Researcher: The target is a bacterial RelE/ParE family toxin from a type II toxin-antitoxin system, or possibly one domain of it. The binder is a 75-residue minibinder.

Target: MKLTRPVSWIKAARKDFETFPLDVQSDILSALTMVADGVTPGVAKPLKGLDGGVFELALRHRGDAFRAVYALKIDSDIWVLHAFQKKSKHGIKTPLSEINLIRERLRRLQEALR

Starting binder: EEEDLIRNGDPGGFSNYRTYFLEGLARYFRNFARRERLKKRLEKKDDKRVRKKYKDTKRKVKFLAQIIKFFAALL

In silico complex, binder last:
């Protein structure tokens, strides 16, 4: 029997996620269920510029790019830190403003969980 | 604070493996058909926009296949 980790959310990330198209929401939930079961989804990549254990799911829907960011190494849970639609102009890279928001949320989350 | 966090609070999403499987399967077949239609369009005329849609759809089919395989093993 495989060990399954609970998936938990920063409330603001959940609210943003709920604005995504339903197909994108389904993709993200399916991917997070795989992550919780120890399986790395094909749409997941490590997020550069942050300490290890932070990953980004990259989903496309009708030409639009959506991202969900989660952390594996905070506690026993998988934590979803951020969800956003990426503007087409910036290519593949996550904008610095999103990285800074994720870093801040990660720091505050770790502080809150001590 | 506590209002800023939702601990393990998505019971409809994570406890319903059958729903994920069935939704994944339906979307897999829909995107598979779309991929084949785009492939046929490219065989008749190479178009940059159609090629981009084809590549995006191929990636979607691959991910949906992974989803189906993962959840089928749990049922």
């Amino acid at each position: 029997m495989k060990l399954t980790r609970p998936v938990s959310w920063i409330k603001a990330a959940r609210k943003d996620f709920e604005t995504f198209p339903l197909d994108v929401q389904s993709d993200i939930l399916s991917a997070l269920t795989m992550v919780a079961d120890g399986v790395t989804p094909g749409v997941a990549k490590p997020l550069k510029g942050l300490d290890g254990g932070v990953f980004e799911l990259a989903l496309r829907h009708r030409g639009d790019a959506f991202r969900a960011v989660y952390a594996l190494k905070i506690d026993s849970d998988i934590w979803v830190l951020h969800a956003f639609q990426k503007k087409s102009k910036h290519g593949i890279k996550t904008p610095l403003s999103e990285i800074n928001l994720i870093r801040e949320r990660l720091r505050r989350l770790q502080e809150a969980l001590r | 604070e506590e209002e800023d966090l939702i601990r393990n609070g998505d019971p409809g999403g994570f406890s319903n493996y059958r729903t994920y499987f069935l939704e994944g399967l339906a979307r897999y077949f829909r995107n598979f058909a779309r991929r084949e239609r785009l492939k046929k369009r490219l065989e008749k005329k190479d178009d940059k926009r159609v090629r981009k849609k084809y590549k995006d759809t191929k990636r979607k089919v691959k991910f949906l296949a992974q989803i189906i395989k993962f959840f089928a093993a749990l049922l």

What does the site look like?

Modeller: It includes the target's strand from V7 to I10, the helix face from S26 to D37, neighbouring loops and the C-terminal helix. All structures and binding effects here are computed, not measured.

Researcher: What does R27→S do? This arginine in the binder's first helix forms salt bridges with target D23 and D27.

Modeller: Predicted binding is greatly reduced, and the candidate has no reliable pose. Serine is short and neutral, so it probably cannot replace the pairing with those acids.

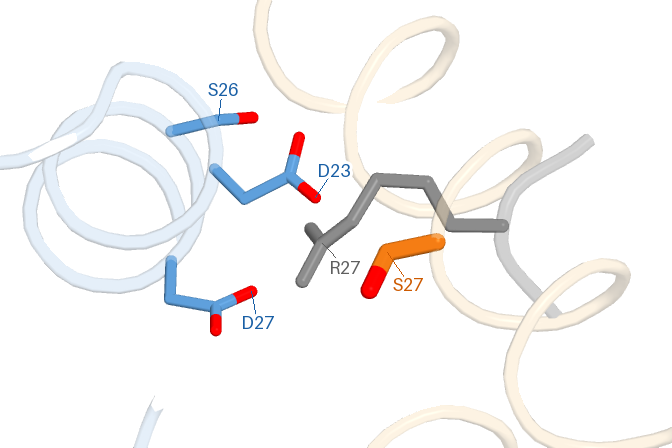
R27→S is overlaid on the earlier pose near target D23, S26 and D27, with the old side chain gray, the new one orange and target residues blue. Here and below, any dashes link polar atoms that lie close in one sampled model; the description keeps to bonds found in a majority of the models.

Researcher: And L5→A? The leucine, in the binder's strand, packs against target I10, W79 and L109.

Modeller: This candidate scores far below the template, still the starting design. Its placement is uncertain, but alanine likely leaves that hydrophobic patch unfilled.

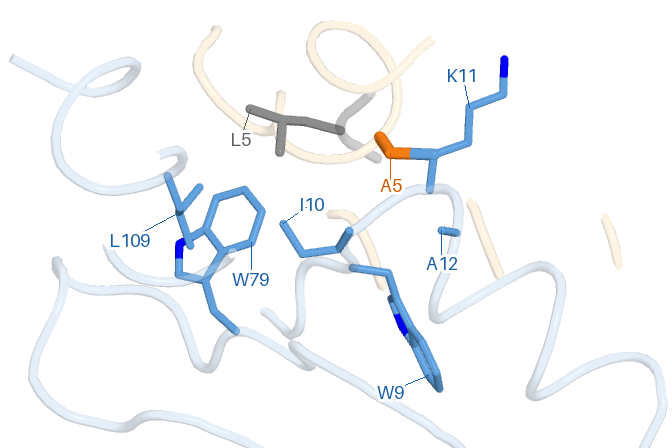
L5→A is shown with target residues including I10, W79 and L109.

Researcher: How about F14→L, where the binder's first helix touches target L29?

Modeller: Predicted binding is essentially unchanged. Leucine makes no lasting target contact, which suggests the ring's contact contributes little. The template keeps F14.

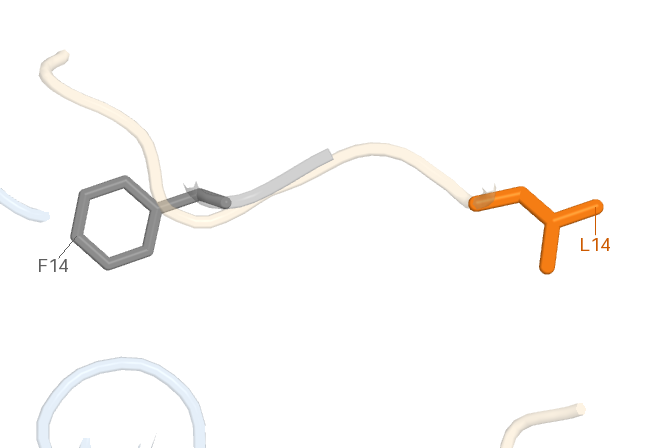
F14→L is shown with the old binder overlaid on the new pose and no target residue close enough to draw.

Researcher: What about R27→Q + K52→M? The arginine pairs with target D23 and D27, while the lysine, in the binder's second helix, sits near the like charge of target R60.

Modeller: The pair is predicted to bind much more weakly, with no dependable pose. Glutamine, like serine, removes the charge at binder position 27. That is a plausible cause, though the methionine's effect cannot be separated.

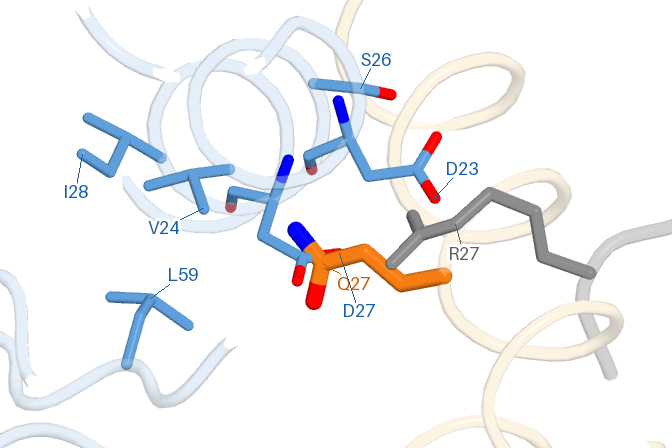
R27→Q is overlaid on the earlier pose near target D23, S26 and D27.

Researcher: Take L74→K, at the end of the binder's second helix. The leucine only grazes target D37.

Modeller: Predicted binding is improved, and this becomes the template. Lysine forms a salt bridge with target D37, which apparently outweighs its nearness to the positive target K2.

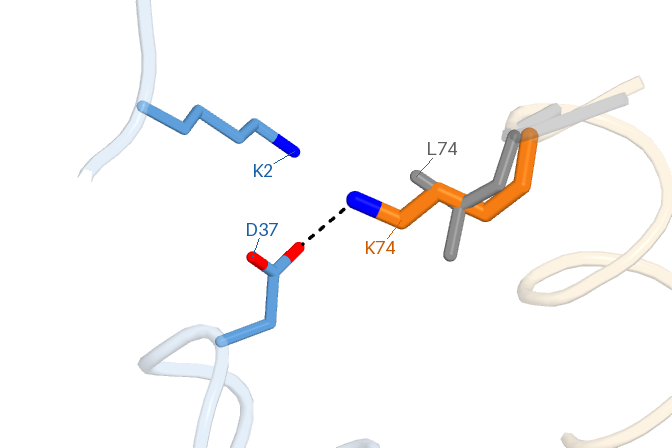
L74→K is shown with target K2 and D37.

Researcher: What happens with I67→F? That isoleucine, in the same helix, rests against target S30.

Modeller: It scores below the template. The ring touches target D27, S30, A31 and M34, but binder F63 loses target A31, and binder Q66 loses its hydrogen bond to the target T40 backbone. The extra bulk may displace its neighbours.

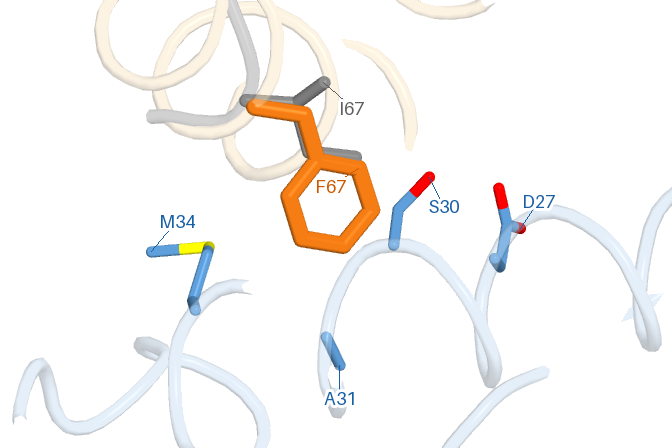
I67→F is shown with target D27, S30, A31 and M34.

Researcher: And D4→Y, in the binder's opening loop? The aspartate packs against target K11, and their backbones share a hydrogen bond.

Modeller: Predicted binding stays about level, so D4 remains. The backbone bond survives, and tyrosine reaches target I10 and R108 while binder L5 loses target I10. Those changes may cancel.

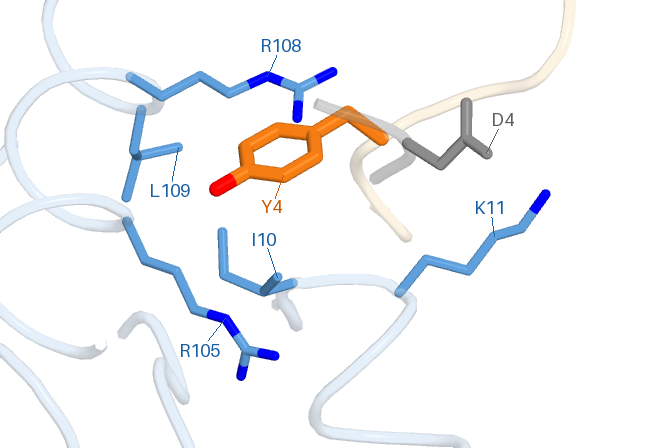
D4→Y is shown with target residues including I10, K11 and R108.

Researcher: What of G9→W? This glycine in the binder's strand makes a backbone hydrogen bond with target V7.

Modeller: It scores about the same as the template and is not kept. The bond persists, and tryptophan adds packing against the target's W9, R14 and L29. The contacts don't explain why this brings no gain.

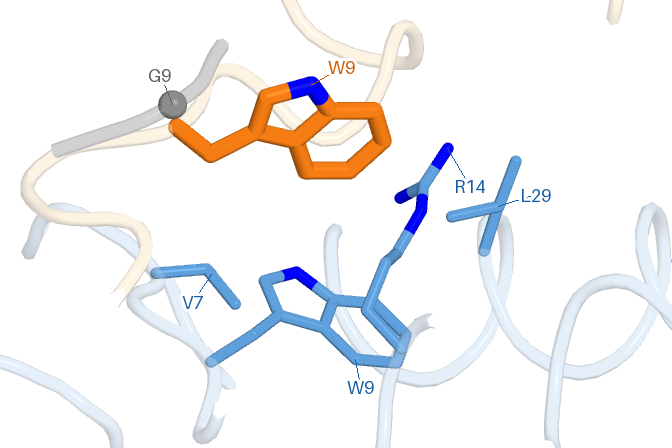
G9→W is shown with the target's V7, W9, R14 and L29.

Researcher: How does E2→L fare? The glutamate, in the binder's opening loop, has no consistent target contact.

Modeller: Predicted binding is practically unchanged, and E2 stays. Leucine just brushes target R108, probably too lightly to matter, and the backbone bond between binder G9 and target V7 disappears.

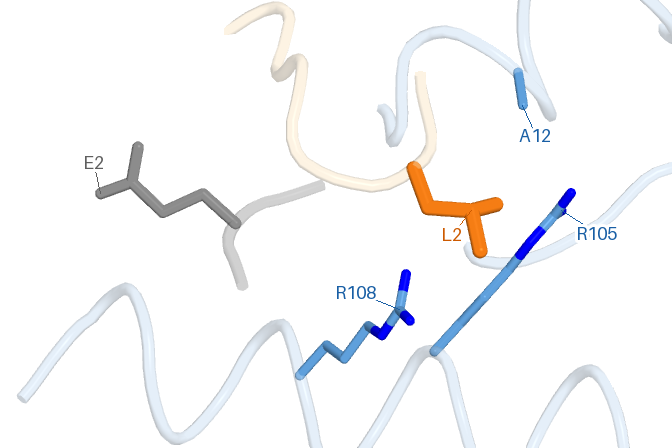
E2→L is shown near target A12, R105 and R108, with the old binder overlaid on the new pose.

Researcher: Consider I67→F + F70→H, both in the binder's second helix. The isoleucine touches target S30, and F70 lies against target T33, M34, D37 and V39.

Modeller: Together they are predicted to weaken binding. The new phenylalanine contacts target S30 and M34, and histidine hydrogen-bonds to target D37. Binder K60 loses its bond to the target R60 backbone. Since I67→F also scores below the template alone, it may be responsible.

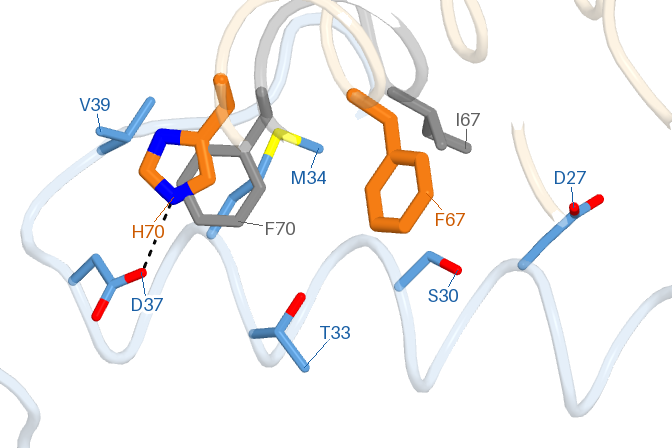
I67→F + F70→H is shown with target residues including S30, M34, D37 and V39.

Researcher: Then F70→H alone, replacing the ring on target T33, M34, D37 and V39?

Modeller: This candidate is predicted to bind more tightly and becomes the template. Histidine keeps the packing on target M34, D37 and V39 and hydrogen-bonds to D37. Binder Y17 also bonds to that aspartate, and binder Y20 gains target S30. Binder K74 loses its salt bridge and binder Q66 its bond to target T40. A polar ring likely suits this partly acidic patch, and the preceding pair's deficit now points to I67→F.

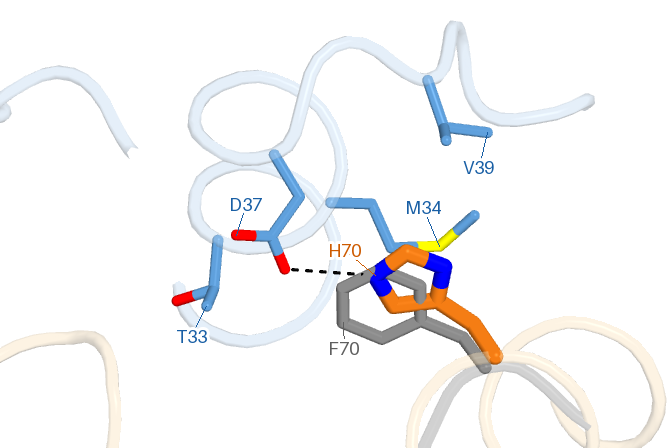
F70→H is shown with target T33, M34, D37 and V39.

Researcher: What about E3→I + I67→N? The glutamate in the binder's opening loop hardly touches target K11, and the isoleucine now contacts target S30 and M34.

Modeller: The pair scores above the template and replaces it. Binder I3 packs against target I10, R105 and R108, while binder N67 hydrogen-bonds to target S30. Added nonpolar packing and a compact partner for the serine could each help, but neither mutation appears alone.

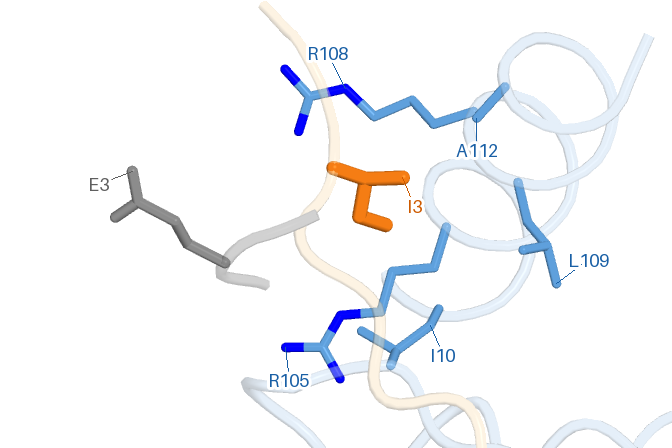
E3→I is shown near target I10, R105 and R108, with the old binder overlaid on the new pose.

Researcher: And V50→L + Q66→E, in the binder's second helix? The valine has no stable target contact. The glutamine packs against target M34 and P41 and bonds to the target backbone at T40 and G42.

Modeller: Predicted binding is about the same, so neither is adopted. Leucine makes no steady contact either. Glutamate loses the bond to target T40 but keeps the other contacts, perhaps because its shape resembles glutamine's.

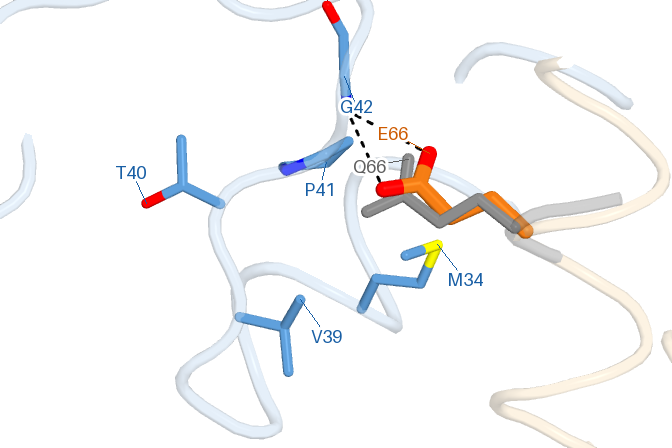
Q66→E is shown with target residues including M34, T40, P41 and G42.

Researcher: What does G24→E do? This glycine in the binder's first helix makes no regular contact with the target.

Modeller: Predicted binding is sharply reduced. Glutamate hydrogen-bonds to target S30, while binder Y20 and N67 both lose that serine. Binder R27 and K60 gain salt bridges with target D23, evidently without compensating. The new side chain probably crowds a space that glycine leaves open.

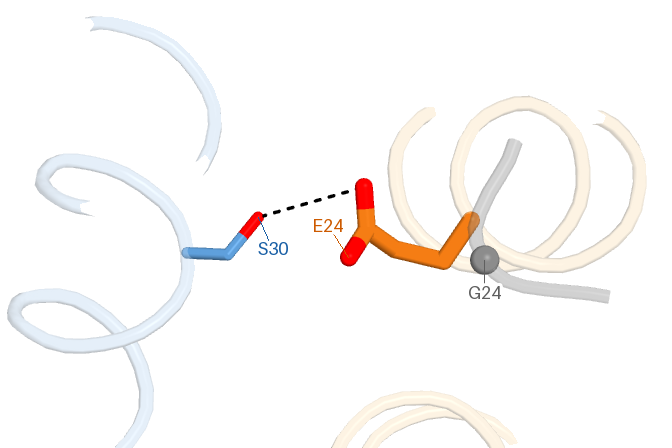
G24→E is shown with target S30.

Researcher: How about P11→L + F63→N? The proline, in a binder loop, touches target T4, P6 and V7. The phenylalanine, in the second helix, packs against target D27, A31, V43 and L59.

Modeller: This candidate is predicted to bind more weakly. Leucine contacts target V7, L32 and T33, and the new asparagine touches only target G42. Binder K60 loses its salt bridge to target D27, and binder N67 trades its bond to target S30 for packing on target M34. Losing the ring's broad contact is a plausible cause, but either mutation could contribute.

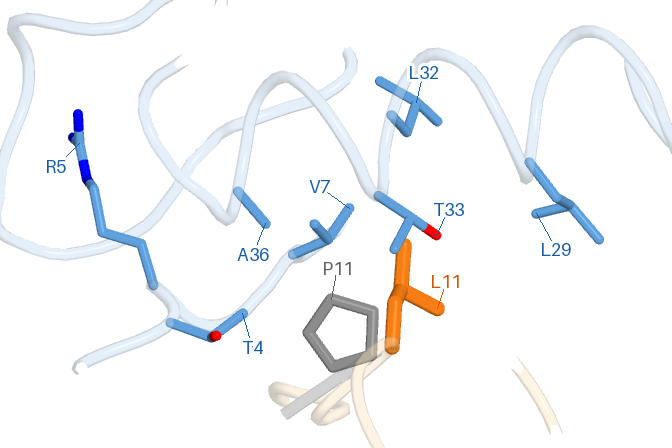
P11→L is shown with target residues including T4, V7, L32 and T33.

Researcher: And F71→L? That ring in the binder's second helix lies across target S30, T33 and M34.

Modeller: It scores far below the template. Leucine scarcely reaches target T33, and binder Y20, F63 and K74 lose their packing on target S30, L59 and D37, respectively. The ring seems to brace the surrounding interface.

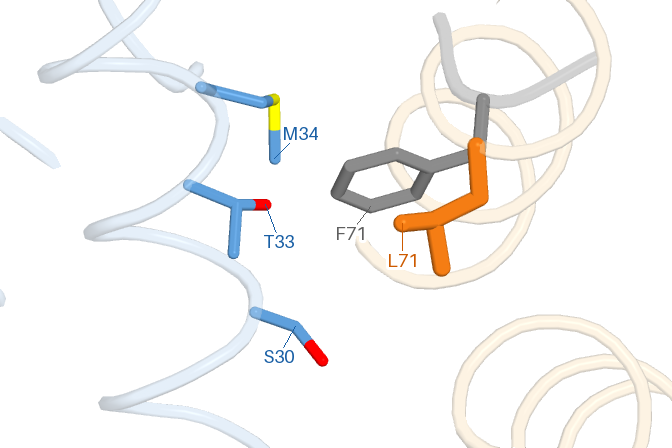
F71→L is shown with target S30, T33 and M34.

Researcher: Which design is best overall?

Modeller: The template carrying E3→I + I67→N + F70→H + L74→K. It scores far above the starting design, and its interface is predicted with confidence.

Final binder: EEIDLIRNGDPGGFSNYRTYFLEGLARYFRNFARRERLKKRLEKKDDKRVRKKYKDTKRKVKFLAQNIKHFAAKL

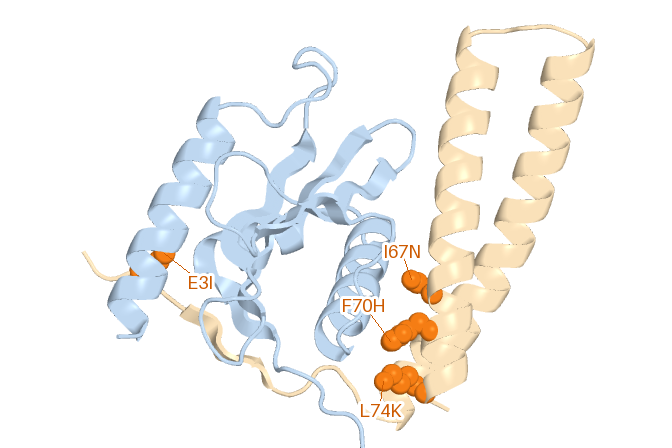
The final complex shows the target in pale blue and the binder in pale orange, with side chains that differ from the start as orange spheres.

Researcher: What does this target want from a binder?

Modeller: The predictions favor a binder strand paired with the target's strand, with a substantial hydrophobic side chain at binder position 5 against target I10, W79 and L109. Along the target helix, they favor arginine at binder position 27 facing target D27, and phenylalanine at binder position 71 over target S30, T33 and M34. Near target D37, they prefer histidine at binder position 70 and lysine at 74, though the lysine's salt bridge does not persist. Binder I3 with N67 is supported only as a pair, and the case for binder F63 also rests on a double mutation.

The predictions argue against shrinking binder L5 or F71, neutralizing binder R27, or crowding target S30 with glutamate at binder position 24 or phenylalanine at 67. Extra contacts alone, as with D4→Y and G9→W, need not improve predicted binding.